# Reading a minibinder interface on the toxin CcdB

The surface this binder covers on CcdB, a toxin from Enterobacterales, takes in the C-terminal helix, short stretches of strand and the neighbouring loops. The binder is a helical minibinder of 90 residues that meets this surface with its helices 1 and 3. Every structure and binding outcome here is computed, not measured.

Target sequence: MSQYTVYRNTSPNSREQYPYFIDIQNELLSDIDSRVIMPISLLVNKNSQVKIITPVIEISNLKYVIMTKSITTLPKDRLKVSNIVCIKPEVHSSIVATMDLIISGI

Starting binder sequence: SLEGLTKPSKLVARDFVVEGMAALNKIEAEGKPDAVERFRKDAYKLYLKAKKAAEKNVKDPAERARTIAILNERMQKLVNLFKAEWKANN

Predicted complex (target, then binder):
């Protein structure tokens, strides 16, 4: 499993609001039994206007936002190969910039 | 920045940010008038938890001190983030 892999969310309770999630775990921490993830929601006008910038990505010709504020961890066994949709390494700089903004503030 | 620090420091910092954002989101969703003070207290508790983890798991004294300083700085930045968002919505 690699950083920036996008998975289908198969949880019945949350998959309508968050159809995907992205693994952002630093490769140095790959042997830890959990992965840091961010949920992914369909892009709507409201969720792109928050002061904290949410990275925009495209999955299957639709635009989505990475919900960086909703960062959480999942056990590794929740990240199933059968649910992999794509890998989005191009979001790296956007994720880092967003986390720096959250942490560093202005 | 965590650049150049070892895996235990990065893991402690990862867990602190994840837990801090979870606490922020929970208090924001509750919407009570004293939210900023409640989050300040929770962020400080999470900082103390992370500091204990760094003391236990980061063996080099200079790195440990640097990691604890970064955690304190990040705690303050999370509190400031919440204050700004709370003010904007209320």

Each mutant carries one mutation and is compared with the template, meaning the best design up to that point.

## Helix 3 and the target's C-terminal helix

The first mutation is K77I, at a binder lysine that rests against target I103 and S104. With K77I, the design is predicted to rank far below the template as a binder. The mutant has no reliable placement on the target, so there are no new contacts to read. Isoleucine drops the charge and branches close to the backbone, and either change could matter.

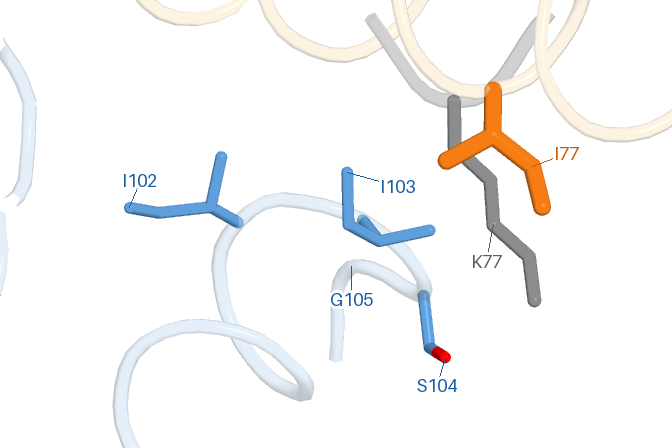
K77I near target I102, I103, S104 and G105, with the old side chain in gray, the new one in orange and target residues in blue. Throughout, dashed lines are the polar contacts of just the one model drawn; only those that persist from model to model count as bonds in the text.

K77G takes the same lysine, lying on target I103 and S104, and removes its side chain entirely. Versus the template, this mutant is predicted to be much the weaker binder. Its position on the target is also uncertain. Since two very different replacements fare alike, the starting design seems to depend on something the lysine supplies.

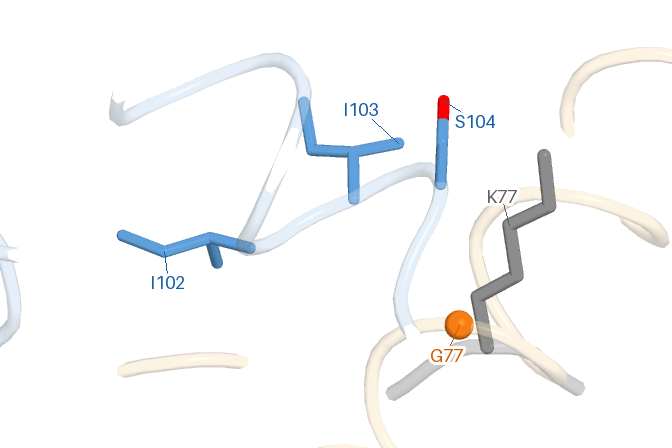
K77G beside target I102, I103 and S104.

One helical turn along, L81F puts an aromatic ring in place of a leucine that touches target I52 and I102. Here the mutation raises predicted binding, and the mutant becomes the template. F81 keeps I102 but not I52, while binder R14 stops packing against target Q25. The ring may cover the nonpolar surface at I102 better, although the contacts alone don't explain the gain.

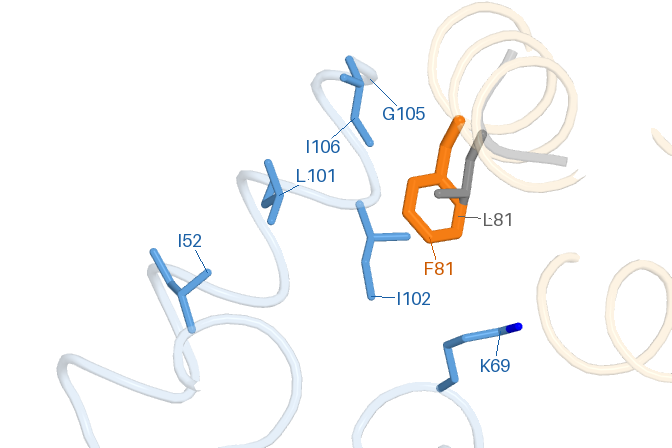
L81F among target I52, K69, L101, I102, G105 and I106.

## The target-facing side of helix 1

E28W swaps a glutamate that forms a salt bridge with target K69 for a tryptophan. The model says this greatly weakens the interface, and it gives no dependable bound structure. A bulky, neutral ring cannot pair with the lysine's charge as a carboxylate does, which is the likely problem.

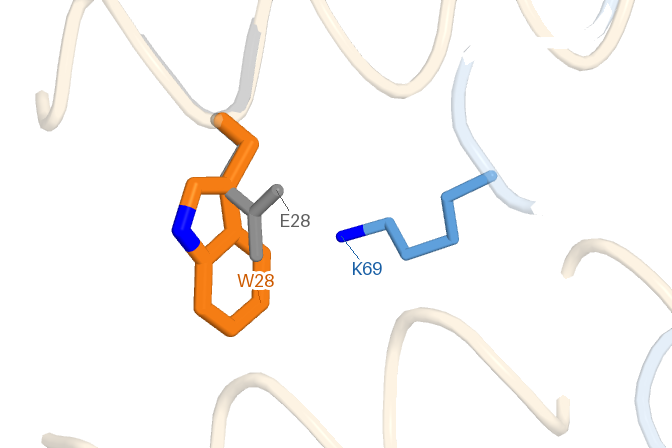
E28W laid onto the template's pose, with target K69.

M21E places a carboxylate where the binder's methionine lies against target K69 and I71. Going by the prediction, I'd call M21E a loser for binding, by a wide margin. No trustworthy complex emerges. An acid near a lysine can look attractive, but methionine probably uses the hydrocarbon stem of K69 along with I71, and burying a charge there would be costly.

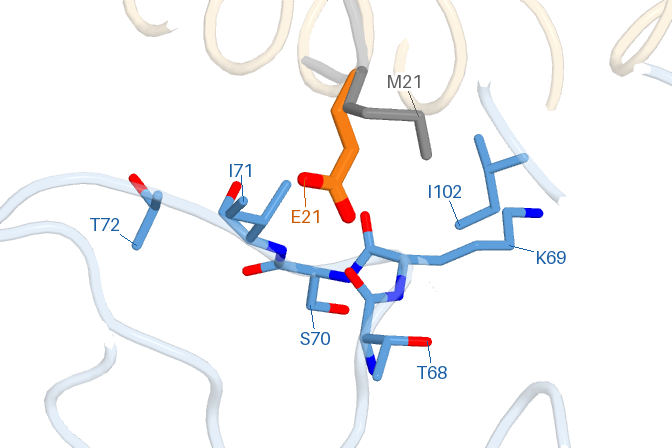
M21E overlaid on the template's pose, near target K69, S70, I71 and I102.

N25D changes an amide to an acid of nearly the same shape, at an asparagine that hydrogen bonds to the backbone of target K69. With N25D, the binder is expected to rank far below the template, and how it would sit is unresolved. Asparagine can donate a hydrogen bond and aspartate normally cannot, so if the partner is the backbone carbonyl, the mutation turns an attraction into a repulsion.

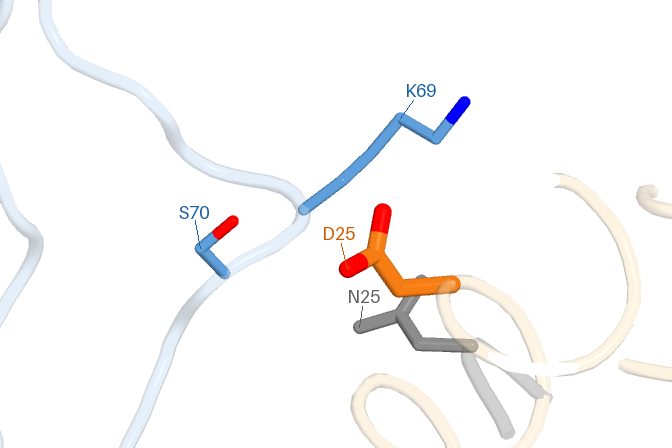
N25D next to target K69 and S70.

V18K replaces a valine nestled among target V36, I71, T72 and T73. Versus the template, the V18K mutant is computed to be a far weaker binder. It finds no convincing position on CcdB. My inference is that this snug, largely nonpolar site has neither room for a long side chain nor a partner for its charge.

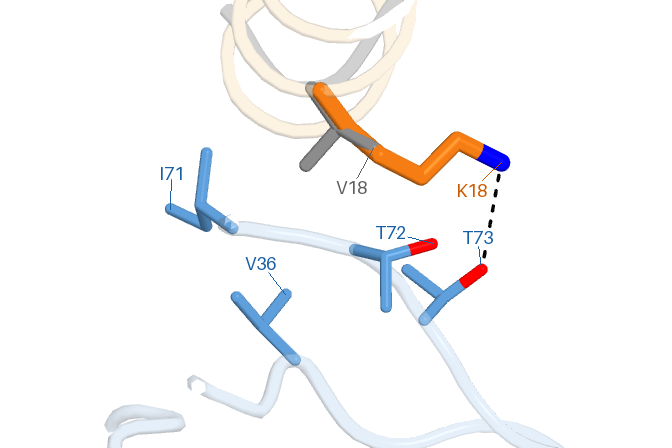
V18K with target V36, I71, T72 and T73.

R14H alters an arginine that hydrogen bonds to target Q25 and S34, including the S34 backbone, and leans on V36. Here the mutation sharply lowers predicted binding. The resulting complex is too uncertain to interpret. Histidine is shorter and stiffer, so it may be unable to reach a polar partner while also lying against V36.

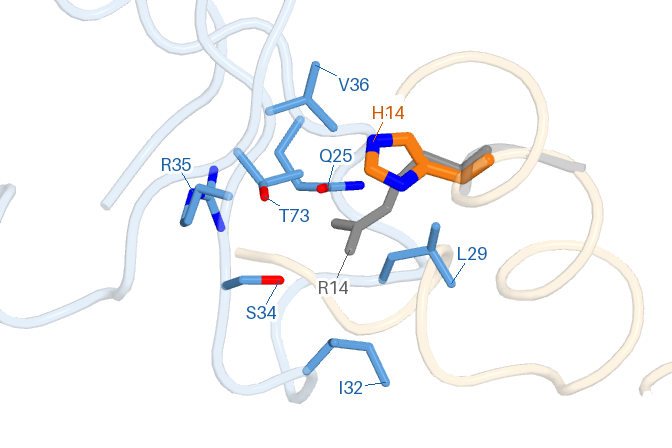
R14H placed on the template's pose, near target Q25, L29, S34 and V36.

V17P introduces proline at a valine that only grazes target M99 and I103 in this template. The model says V17P severely weakens the interface, leaving no credible bound arrangement. With so little direct contact to lose, I suspect the backbone: proline lacks the amide hydrogen a helix needs, and a kink here could displace binder R14, V18 and M21.

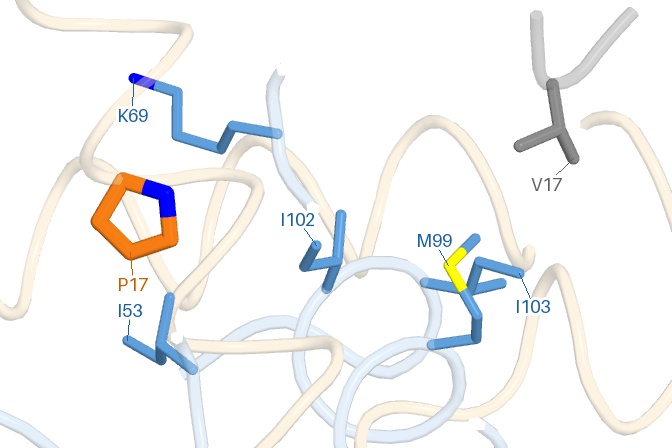
V17P laid onto the template's pose, with target M99, I102 and I103.

L24E puts an acid in place of a leucine that just brushes target K69. I'd call L24E a heavy loser for predicted binding. The mutant cannot be placed with confidence, and the slight original contact doesn't account for that. Perhaps the leucine supports the binder's own packing, or another acid disturbs the charge pairing around K69.

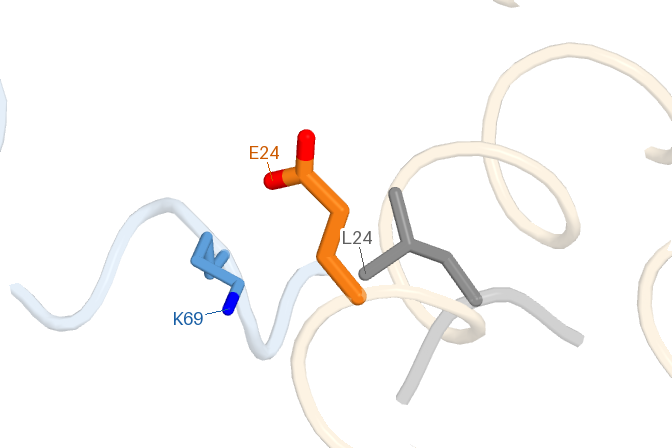
L24E overlaid on the template's pose, beside target K69.

R14Q returns to the arginine that bonds with target Q25 and S34 and rests on V36. With R14Q, the binder is predicted to rank alongside the template, so arginine stays. Q14 keeps the Q25 hydrogen bond and the V36 contact but loses S34, and binder F81 picks up target I52. This suggests that the positive charge is dispensable, and that a flexible polar side chain can do a job here that histidine's ring cannot.

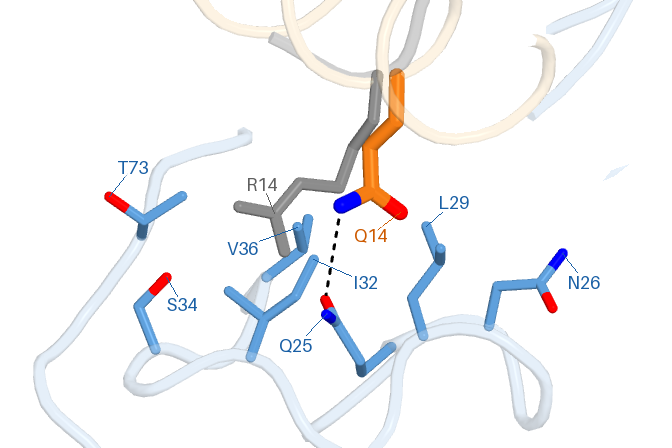
R14Q among target Q25, N26, L29, S34 and V36.

M21G strips away the methionine side chain that covers target K69 and I71. Versus the template, this mutant is expected to bind much more weakly, and it has no well-defined docking position. Glycine adds no charge, so together with M21E this points to a need for the nonpolar contact itself. Glycine may also loosen the helix.

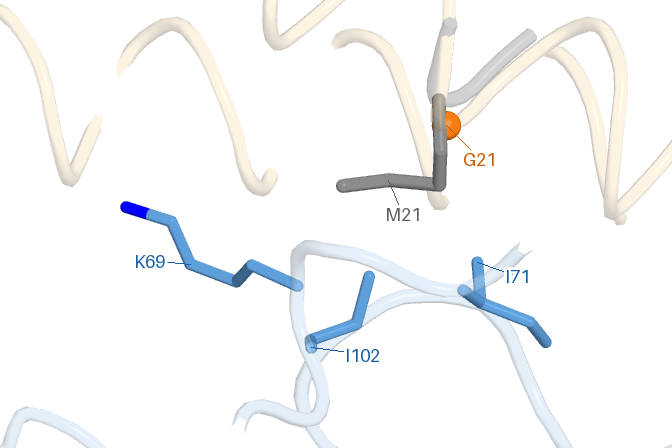
M21G near target K69, I71 and I102.

## Helix 3 opposite target I103 and S104

K77G now goes into the template containing F81, where the lysine still lies against target I103 and S104. Here K77G raises predicted binding, and it is carried forward. G77 makes only glancing contact with target I102 through G105, while binder F81 gains contact with target I52.

The same mutation fares very badly in the starting design, and the two backgrounds differ only by L81F. One reading is that once phenylalanine holds helix 3 in place, the lysine is no longer needed, and removing it lets the helix settle more comfortably. Whatever the mechanism, a mutation's effect can reverse when a neighbour changes.

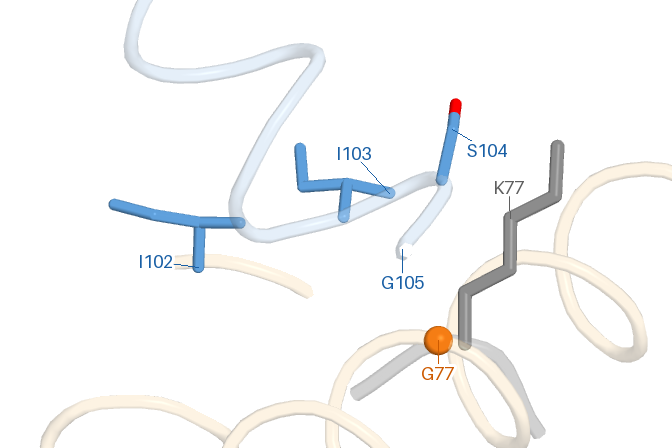
K77G with target I102, I103, S104 and G105.

## Target loops and helix along the binder's two contact helices

R14P puts proline at the arginine that, in this template, hydrogen bonds to target Q25 and S34 and touches L29 and V36. The model says R14P drastically weakens the interface, and no reliable complex results. Unlike glutamine, proline has no polar side chain to offer Q25, and it probably distorts helix 1 as well.

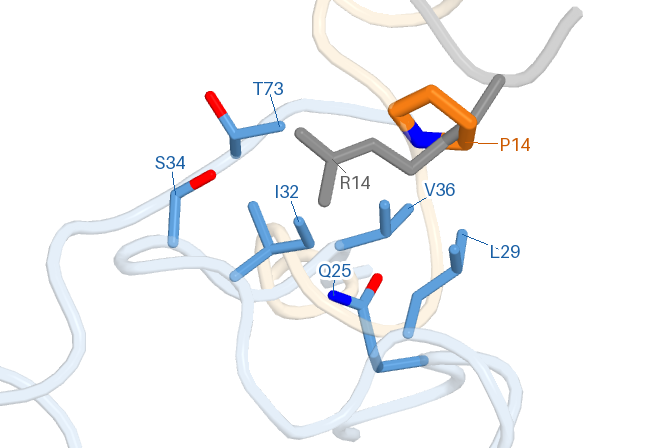
R14P placed on the template's pose, near target Q25, L29, S34 and V36.

K10L exchanges a helix 1 lysine resting on target L28 for leucine. I'd call K10L a winner for predicted binding, and it joins the template. L10 contacts both L28 and L29 of the target loop. Over on helix 3, binder N80 gains target G105 and F81 loses target I52. A pair of leucines likely suits a fully nonpolar partner better than a chain with a charged tip.

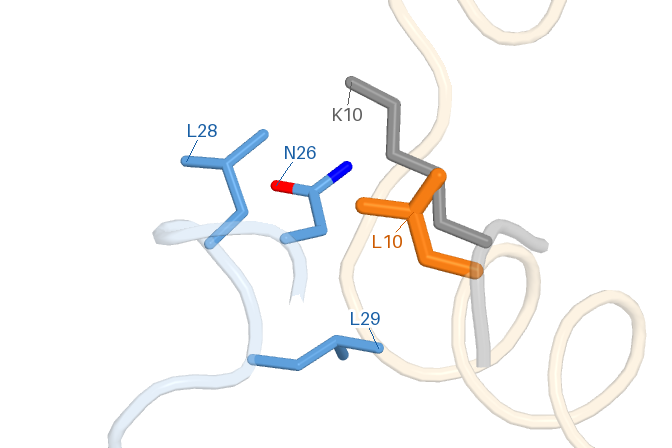
K10L beside target N26, L28 and L29.

M21W enlarges the methionine that sits on target K69 and I71. With M21W, the binder is computed to rank far below the template. W21 keeps both partners and also reaches target M99 and I102, but binder K7 loses target L29 and binder N80 loses target G105. The big ring may prop the binder away from the target elsewhere, so more contact at one position need not mean a better interface.

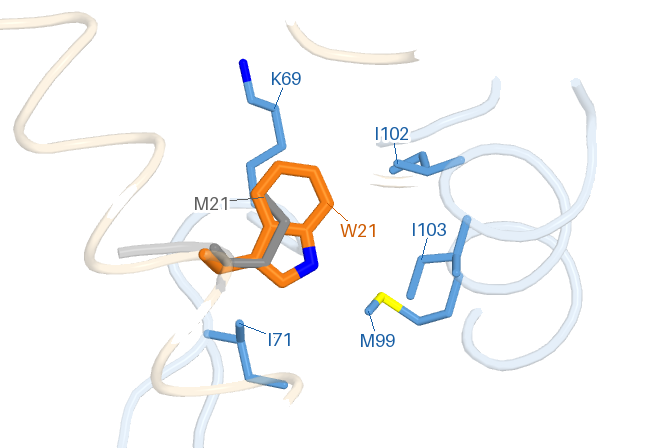
M21W among target K69, I71, M99, I102 and I103.

E73L makes a helix 3 glutamate nonpolar, at a spot that scarcely reaches target I103. Versus the template, the E73L mutant is predicted to be an equally good binder, and it is not kept. L73 still only skims I103, while binder L78 gains contact with I103 and N80 loses target G105. The position is probably too peripheral for this swap to matter much.

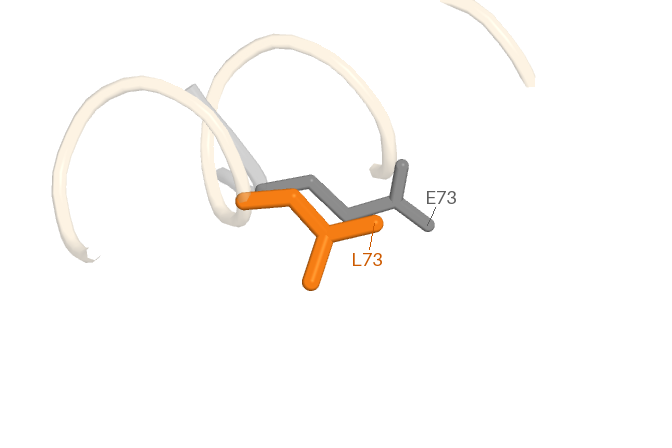
E73L, with no target residue close enough to be drawn.

## The interface as a whole

The best design carries L81F, K77G and K10L. It is predicted to bind far better than the starting design, and its interface is modelled with confidence.

Final binder sequence: SLEGLTKPSLLVARDFVVEGMAALNKIEAEGKPDAVERFRKDAYKLYLKAKKAAEKNVKDPAERARTIAILNERMQGLVNFFKAEWKANN

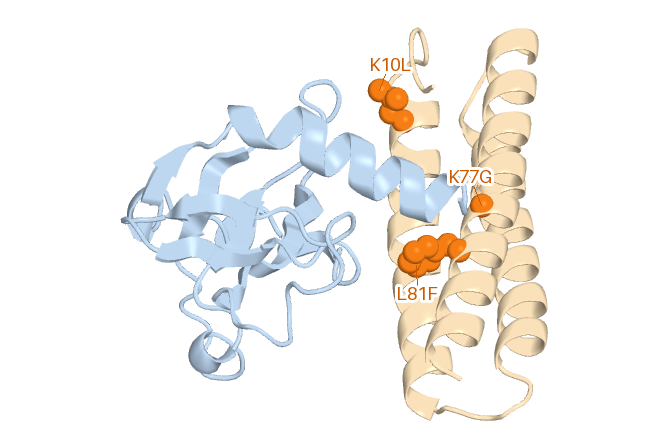
The whole final complex, with the target in pale blue, the binder in pale orange and the side chains that differ from the start as orange spheres.

On helix 1, the predictions favor nonpolar side chains of matched size: leucine at binder position 10 for target L28 and L29, a compact valine at 18 for target I71, T72 and T73, and a flexible methionine at 21 for target K69 and I71. At 14 they favor arginine or glutamine, able to hydrogen bond to target Q25 while lying on V36. Around target K69, they favor an amide at binder 25 for the backbone, an acid at 28 for the charge, and leucine kept at 24. Binder K7 and E85 also form salt bridges, with target D31 and K69 respectively, though no mutant tests them.

On helix 3, the predictions favor phenylalanine at 81, which ends up against target K69 and I102, and glycine at 77 only once that phenylalanine is present. They argue against proline within helix 1, histidine at 14, lysine at 18, acids at 21, 24 or 25, glycine at 21, and tryptophan at 21 or 28.